The target is the C-terminal domain of an actinomycete protein related to Activator of Hsp90 ATPase homologue 1/2: MGYASFTNWRRLNGDPDLIWHAFTHPSESTQYEEHKTETVLAPDFAMDAGHSWDSKHGEECDFDVVRWTITRHVPNRVFEFTGKQRGIRQNVTLTMDPTDDGYILTETIRFRPAFAGKPGAHLLTWLMLATGVLAKVGDDHGESLDLLEQHLAAL

The starting design is a 64-residue minibinder: QKNLTYPVVFDDFNPDLDRAFGFDDDDDDDDFLFHLPTIEAYLDGDKDRARELLADALNGPRRR

This is the structural model for those sequences.
Amino acid sequence: MGYASFTNWRRLNGDPDLIWHAFTHPSESTQYEEHKTETVLAPDFAMDAGHSWDSKHGEECDFDVVRWTITRHVPNRVFEFTGKQRGIRQNVTLTMDPTDDGYILTETIRFRPAFAGKPGAHLLTWLMLATGVLAKVGDDHGESLDLLEQHLAAL
Amino acid sequence: QKNLTYPVVFDDFNPDLDRAFGFDDDDDDDDFLFHLPTIEAYLDGDKDRARELLADALNGPRRR
Repeated sequence: MGYASFTNWRRLNGDPDLIWHAFTHPSESTQYEEHKTETVLAPDFAMDAGHSWDSKHGEECDFDVVRWTITRHVPNRVFEFTGKQRGIRQNVTLTMDPTDDGYILTETIRFRPAFAGKPGAHLLTWLMLATGVLAKVGDDHGESLDLLEQHLAAL
Repeated sequence: QKNLTYPVVFDDFNPDLDRAFGFDDDDDDDDFLFHLPTIEAYLDGDKDRARELLADALNGPRRR
């Protein structure tokens, strides 16, 4: 079973608590899409492993729901979560690593077709390569990191 | 300028990566059917349409 991925990174300076909050709460500081993502939290939600939230993506009357489950969270270091949409599993890993003069923020998203048959999973993974979709989606996420930088610069 | 890396890993049975996606036994062969229009578009030569359909599945949910 194969997977496809991309990684975006940015070098930043600033208050690490503010950077991390903005990085892990994109609805408050940045947006990945032109339309806002609607987030649904349980009353007892916490940013800890095993907790989940639902995201509604797309137009108001025609949308899907993705349930994201946190797999690990170490404040100011790593936030990792997984979900499945249209038979494709995603792992999203956000990291912040200190350097001599600031921090490196990294977003890695891994995609794995979640089909029982290996040939179907290989075909869809190959189509991700052949269509150039990873470049398109990676650029969209990079744009969201640009917006994050602009937000932080304005504080 | 953004920094973007496009690594594609064909590692069919790497157990260290199974933890990255979680253990989940609700995987369903019928989920493949969501991607038949993508496959059809690609085979018809409309690679831009196939890319758009895949992007919807990777970047946000498809409408019903």

The binder lays a strand along the target's N-terminal strand, brings its first helix and an acidic loop up to target Lys84, Arg89 and Arg110, and sets two more helices against the hydrophobic stretch from target Leu123 to Val137. All structures and outcomes here are computed, and none has been measured.

The first variant is Tyr6Asp + Pro7Lys + Asp26Pro. Tyr6 rests on target Ala135, Pro7 pairs with the target Ser5 backbone, and Asp26 forms salt bridges with target Lys84 and Arg89. One would expect this variant to bind more tightly, and it becomes the working design. Asp6 pairs with target Thr7, binder Val9 switches from target Tyr3 to Ser5, and the Pro26 backbone bonds to target Arg89. Removing a strand proline restores a backbone NH, which may favor the new register.

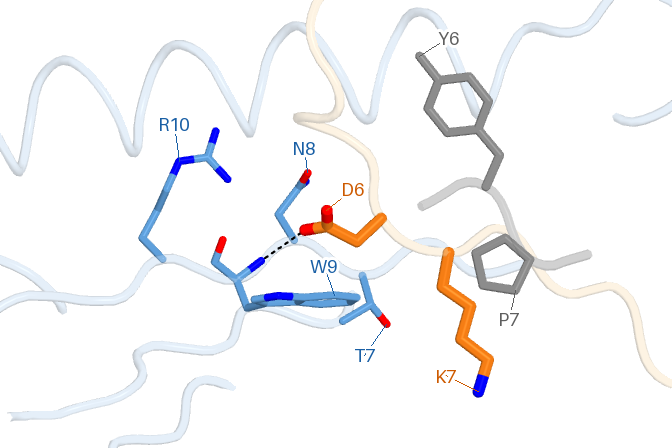
Tyr6Asp + Pro7Lys near target Thr7 and Trp9, with the old binder overlaid on the new pose, old side chains gray, new ones orange and target residues blue. Here and below, any dashes link polar atoms that lie close in one sampled model; some don't hold up in repeat predictions, and the text doesn't count them.

Next is Val8Ile + Asp11Glu + Phe21Tyr + Leu58Met. Val8 touches target Leu134, Asp11 target Gly2 and Tyr3, and Phe21 target Asn91 and Arg110, while Leu58 sits among target Phe111, Met128 and Val133. Predicted affinity improves, and all four are carried forward. Ile8 adds target Ala135, Glu11 stays paired with target Tyr3, Tyr21 hydrogen-bonds to target Arg110, and Met58 reaches target Leu134. Fuller packing and the new hydroxyl may both contribute.

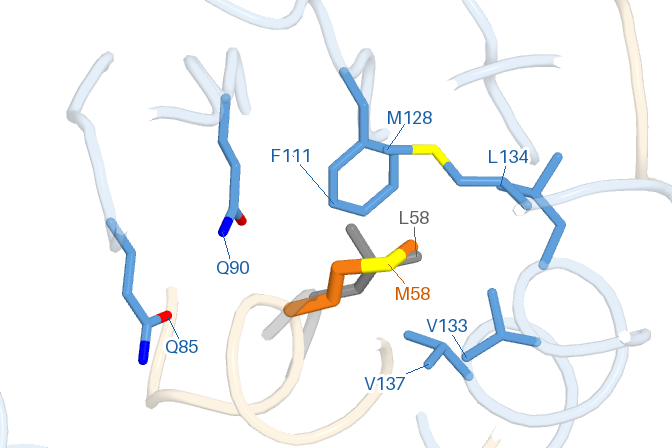
Leu58Met among target Phe111, Met128, Val133 and Leu134.

In Leu17Ser + Asp29Leu + Pro61Asn, the original residues contact target Tyr3, the target Ala116 backbone, and target Thr37 and His57, respectively. Modelled affinity decreases relative to the working design. Ser17 and Leu29 find no lasting partner, Asn61 moves toward target Trp68 and Phe81, and the pose shifts. Lost hydrophobic cover on target Tyr3 may be part of the cost.

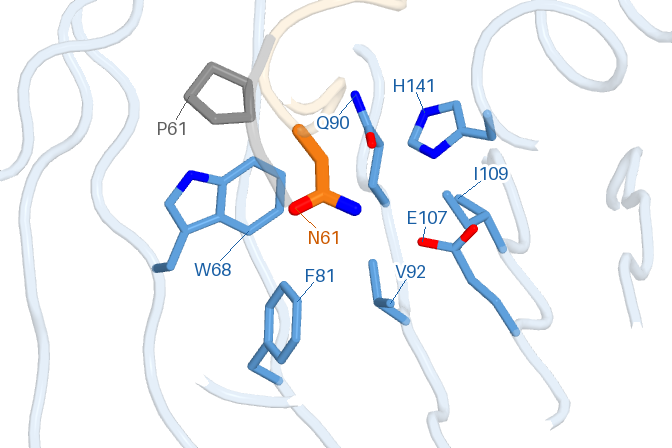
Pro61Asn near target Trp68, Phe81 and His141.

Phe23Thr + Asp27Ile + Lys47Asn + Arg62His replaces a ring nestled among target Tyr3, Arg89, Asn91 and Arg112, a salt bridge to target Arg89, a bond to target Ala130, and a contact with target His141. The prediction is a large regression. Thr23 keeps only target Arg89, and the other three hardly engage. I suspect the missing ring, though it is not tested alone.

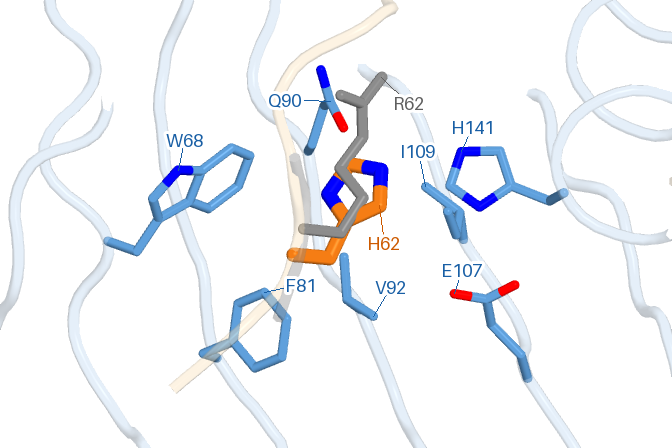
Arg62His near target Trp68, Phe81 and His141.

Then comes Leu17Ile + Tyr42Phe + Arg63Lys + Arg64Met. Leu17 covers target Tyr3, Tyr42 lies on target Trp126 and Leu127, and the arginines reach target Glu107 and Trp53, respectively. Predicted binding is essentially unchanged, so the working design stands. Ile17 and Phe42 preserve their contacts, suggesting that hydrophobic bulk suffices there, while the tail resettles around target Trp53.

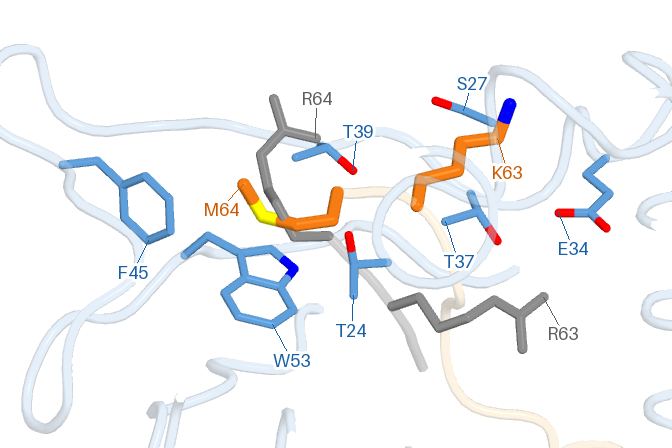
Arg63Lys + Arg64Met near target Ser27, Thr39 and Trp53.

Asp28Val + Asp29Ile + Lys47Tyr alters residues bonded to the backbones of target Ala114, Ala116 and Ala130, respectively. One would expect about equally tight binding, and the variant is set aside. Val28 grazes target Phe115, Ile29 leans on it, and Tyr47 has no steady partner. The old bonds appear dispensable, or are offset by the new packing.

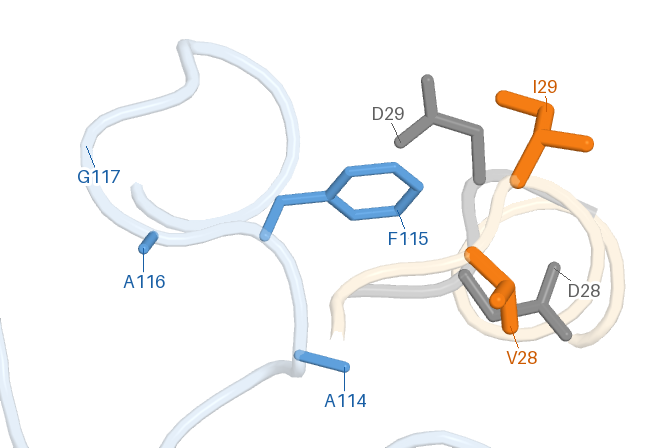
Asp28Val + Asp29Ile beside target Ala114, Phe115 and Ala116.

In Lys7Val + Ile39Asn + Ala57Thr, the original Lys7 pairs with target Thr7, Ile39 brushes target Leu123 and Leu127, and Ala57 touches target Arg86. Computed affinity declines sharply. Val7 trades its pairing for target Leu134, Asn39 bonds to target Gly120, and Thr57 adds target Ile88. Lost strand pairing and a polar amide against a hydrophobic face are both plausible costs.

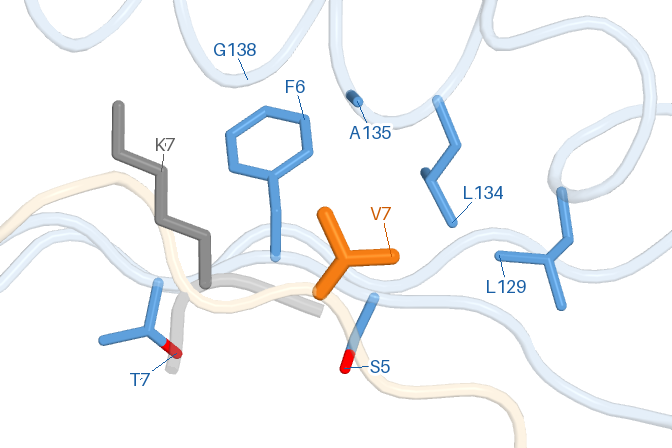
Lys7Val near target Thr7, Leu134 and Ala135.

Phe23Met + Leu54Phe + Asp56Ser changes the ring beside target Tyr3, a leucine set against target Leu124, Leu127, Met128 and Val133, and a residue whose backbone bonds to target Gln85. Predicted affinity falls steeply. The binder has no reliable placement, so new contacts cannot be read. Losing Phe23 or crowding the site of Leu54 could be responsible.

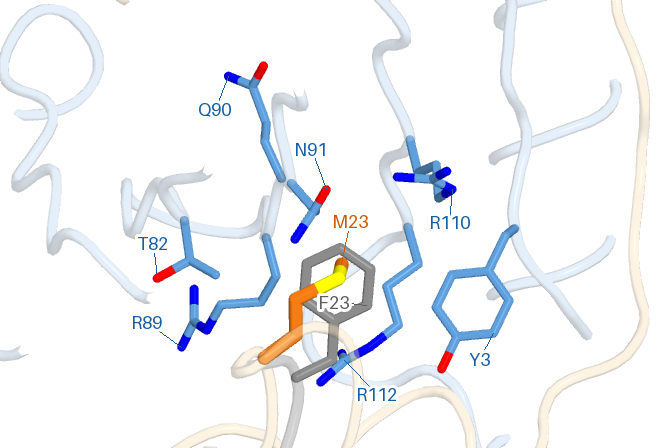
Phe23Met with target Tyr3, Arg89, Asn91 and Arg112.

Leu4Ala shortens an N-terminal residue with no persistent target contact. The model shows no real change, and it is not adopted. Ala4 only skims target Thr7 and Asn8, so this side chain probably contributes little.

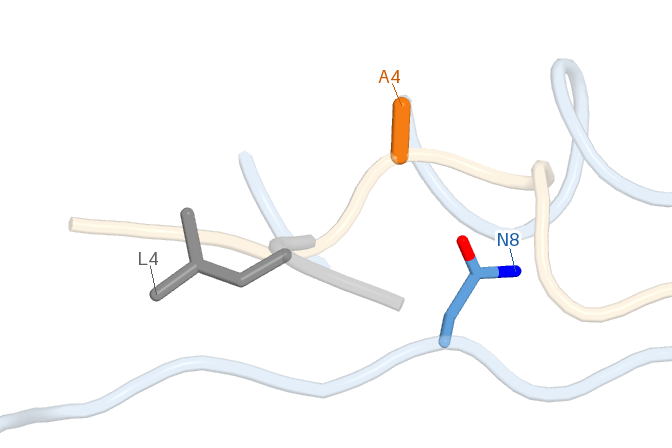
Leu4Ala near target Asn8, with the old binder overlaid on the new pose.

Next is Asn3Thr + Asn14Phe + Lys47Val. Asn3 grazes target Trp9, the Asn14 backbone bonds to target Tyr3, and Lys47 meets target Ala130 and Thr131. The combination greatly weakens predicted binding. Thr3 bonds to target Trp9 and Arg10, Phe14 reaches target Arg89 and Arg110, and Val47 retains target Thr131. However, binder Lys7 and Ile8 lose their partners, so the new contacts may come at the strand's expense.

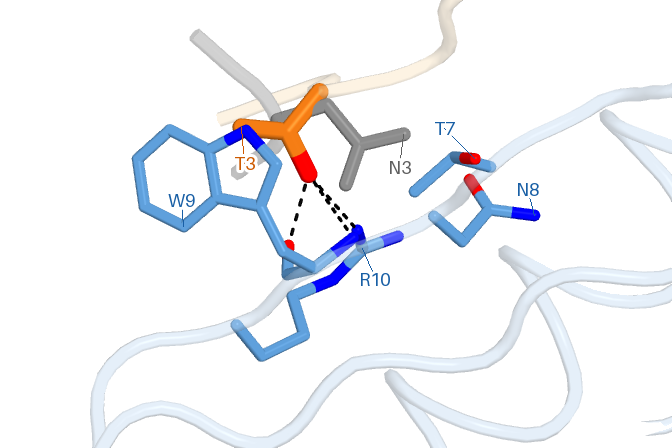
Asn3Thr beside target Trp9 and Arg10.

In Asp18Asn + Phe34Met + Asp56Thr + Ala57Gly, the original Asp18 hydrogen-bonds to target Tyr3 and forms a salt bridge with target Arg112. Phe34 and Ala57 touch target Arg86, and Asp56 bonds to target Gln85. One would expect much weaker binding. Met34 and Thr56 keep their partners and Gly57 bonds to target Gln90, but Asn18 nearly disengages. The lost charge is a likely cause, and glycine may also loosen the helix.

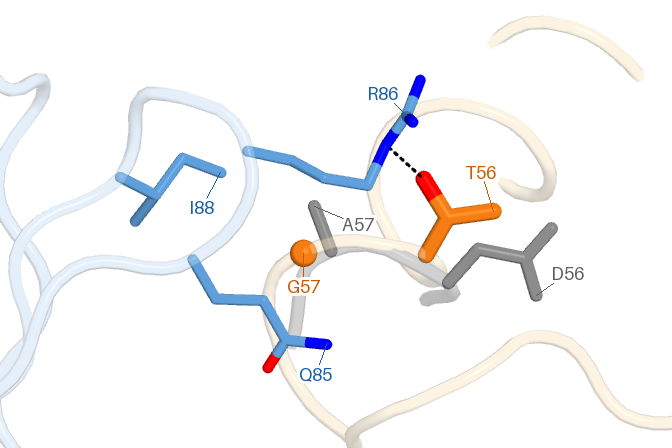
Asp56Thr + Ala57Gly beside target Gln85, Arg86 and Ile88.

Arg51His replaces a residue that bonds to the target Thr131 backbone and lies along target Gly132 and Val133. Predicted affinity holds steady, and Arg51 stays. His51 makes the same bond, which suggests that a full positive charge is unnecessary.

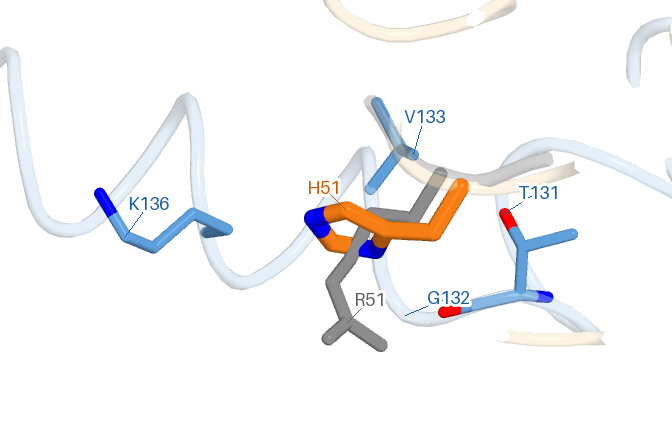
Arg51His beside target Thr131, Val133 and Lys136.

Lys2Glu reverses the charge of a residue without a stable target partner. Modelled affinity is maintained, and the working design is retained. Glu2 is equally unattached, which probably explains the indifference.

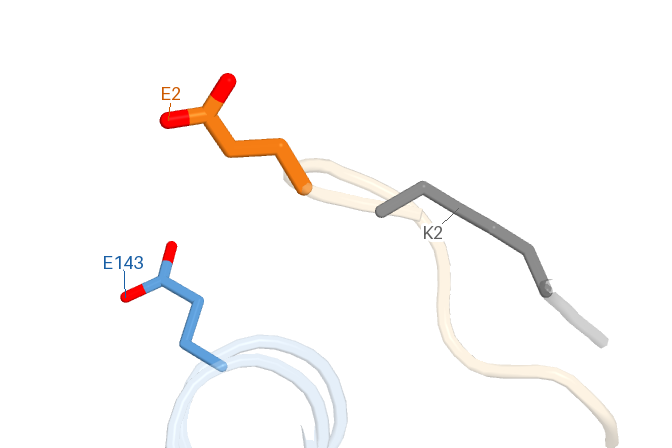
Lys2Glu near target Glu143, with the old binder overlaid on the new pose.

Then comes Phe10Lys + Arg51Lys + Arg62Glu. Phe10 contacts target Met1, Ala4, Leu129 and Leu134, Arg51 target Thr131, and Arg62 target Ile109 and His141. The prediction is about level with the working design, which stays. Lys10 largely lets go, Lys51 remains by target Thr131, and Glu62 bonds to target Thr39. Binder Ile8 moves onto target Met1 and Ala4, perhaps compensating for the ring.

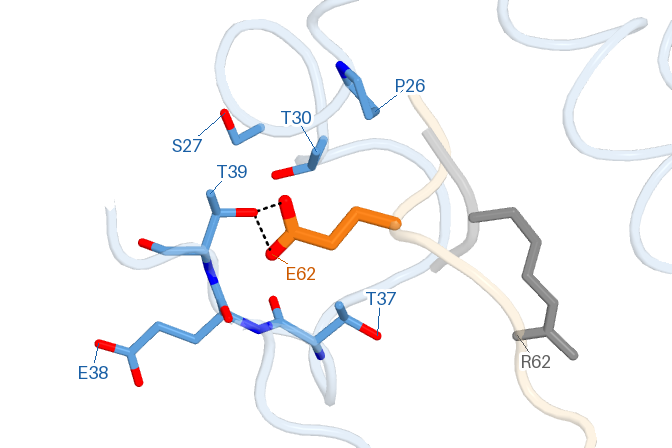
Arg62Glu near target Pro26, Thr37 and Thr39, with the old binder overlaid on the new pose.

Asp29Pro replaces the residue at the start of the second helix that bonds to the target Ala116 backbone. It strengthens predicted binding and joins the working design. Pro29 only brushes target Phe115, but binder Asp31 gains target Lys84 and Ala114, and binder His35 gains target Gly87. Proline suits a helix's first turn and may position these neighbors, a benefit that leucine and isoleucine would not share.

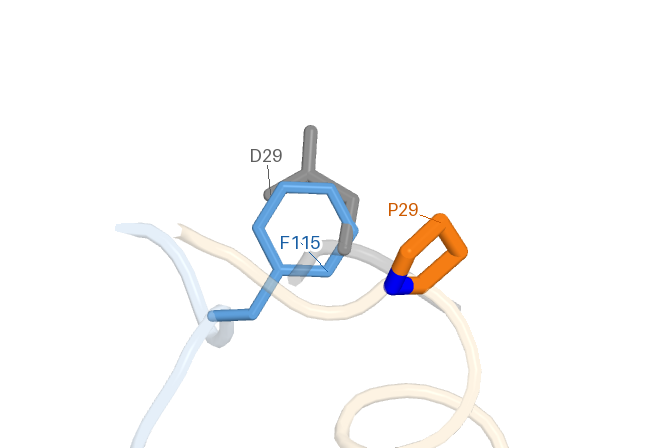
Asp29Pro beside target Phe115, with the old binder overlaid on the new pose.

In Ile8Phe + Phe10Tyr + Arg64Val, the original Ile8 touches target Leu134 and Ala135, Phe10 a patch including target Thr125, Leu129 and Leu134, and Arg64 target Ser27. One would expect weaker binding. Val64 adds target Trp53, but Phe8 and Tyr10 each cover less, and pairing with target Ser5 and Thr7 at binder Val9 and Lys7 is lost. The larger side chains may push the strand out of place.

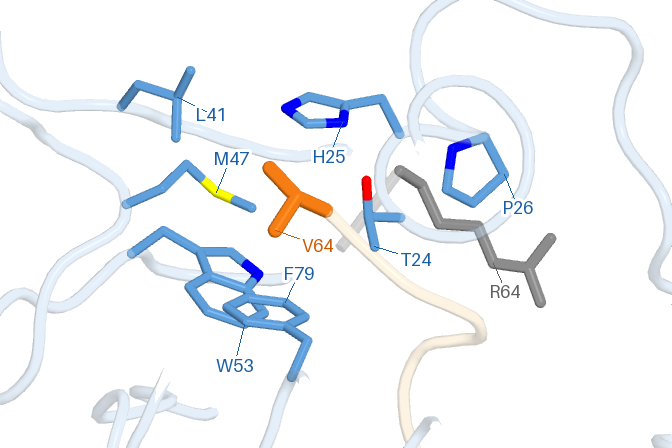
Arg64Val near target His25, Trp53 and Phe79.

Tyr21Asp + His35Ser + Arg64Phe replaces a ring against target Tyr3, Asn91 and Arg110, a histidine touching target Gly87, Ala114 and Leu124, and the residue beside target Ser27. Computed affinity declines markedly. Asp21 abandons its site and Ser35 touches only target Phe115. Phe64 spreads over target Phe45, Met47 and Trp53, apparently too little to repay those losses.

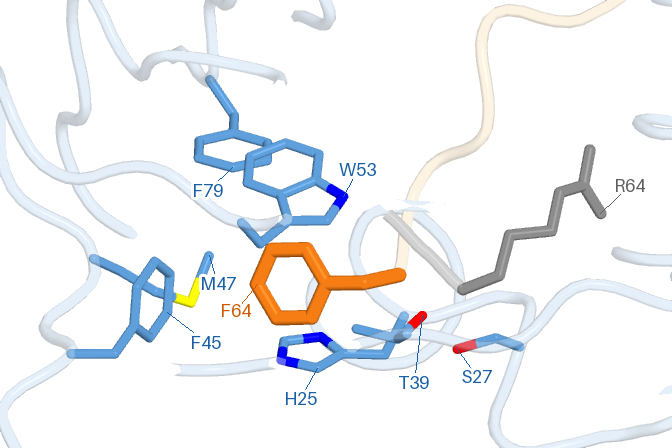
Arg64Phe near target Phe45, Met47 and Trp53.

The best design overall, predicted to bind far better than the start and with a confidently modelled interface, carries Tyr6Asp + Pro7Lys + Val8Ile + Asp11Glu + Phe21Tyr + Asp26Pro + Asp29Pro + Leu58Met: QKNLTDKIVFEDFNPDLDRAYGFDDPDDPDDFLFHLPTIEAYLDGDKDRARELLADAMNGPRRR

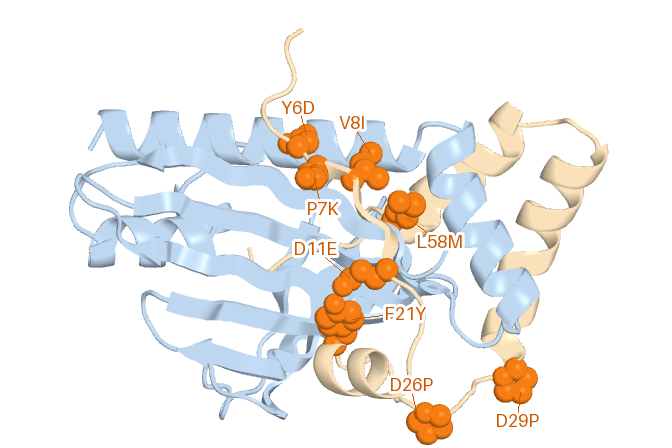
The final complex, with the target pale blue, the binder pale orange and side chains that differ from the start as orange spheres.

For this target, the predictions favor a binder strand paired through positions 7, 9 and 11 with target Thr7, Ser5 and Tyr3, with a medium aliphatic residue at 8. Around target Tyr3, Arg110 and Arg112 they favor a hydrophobe at binder position 17, an acid at 18 and aromatic rings at 21 and 23. Acids at 25 and 31 meet target Lys84, with proline at 29 and histidine at 35 nearby. The target's hydrophobic helices suit Ile39, an aromatic at 42, Leu54 and Met58. Binder positions 2, 4 and 51 tolerate the replacements tried, and extra tail contacts bring no evident gain.

The predictions argue against stripping the rings at 21 and 23, neutralizing Asp18, enlarging residues 8 and 54, or making 39 polar. Those warnings all come from combined replacements and remain inferences, and only Asp29Pro shows a predicted gain on its own.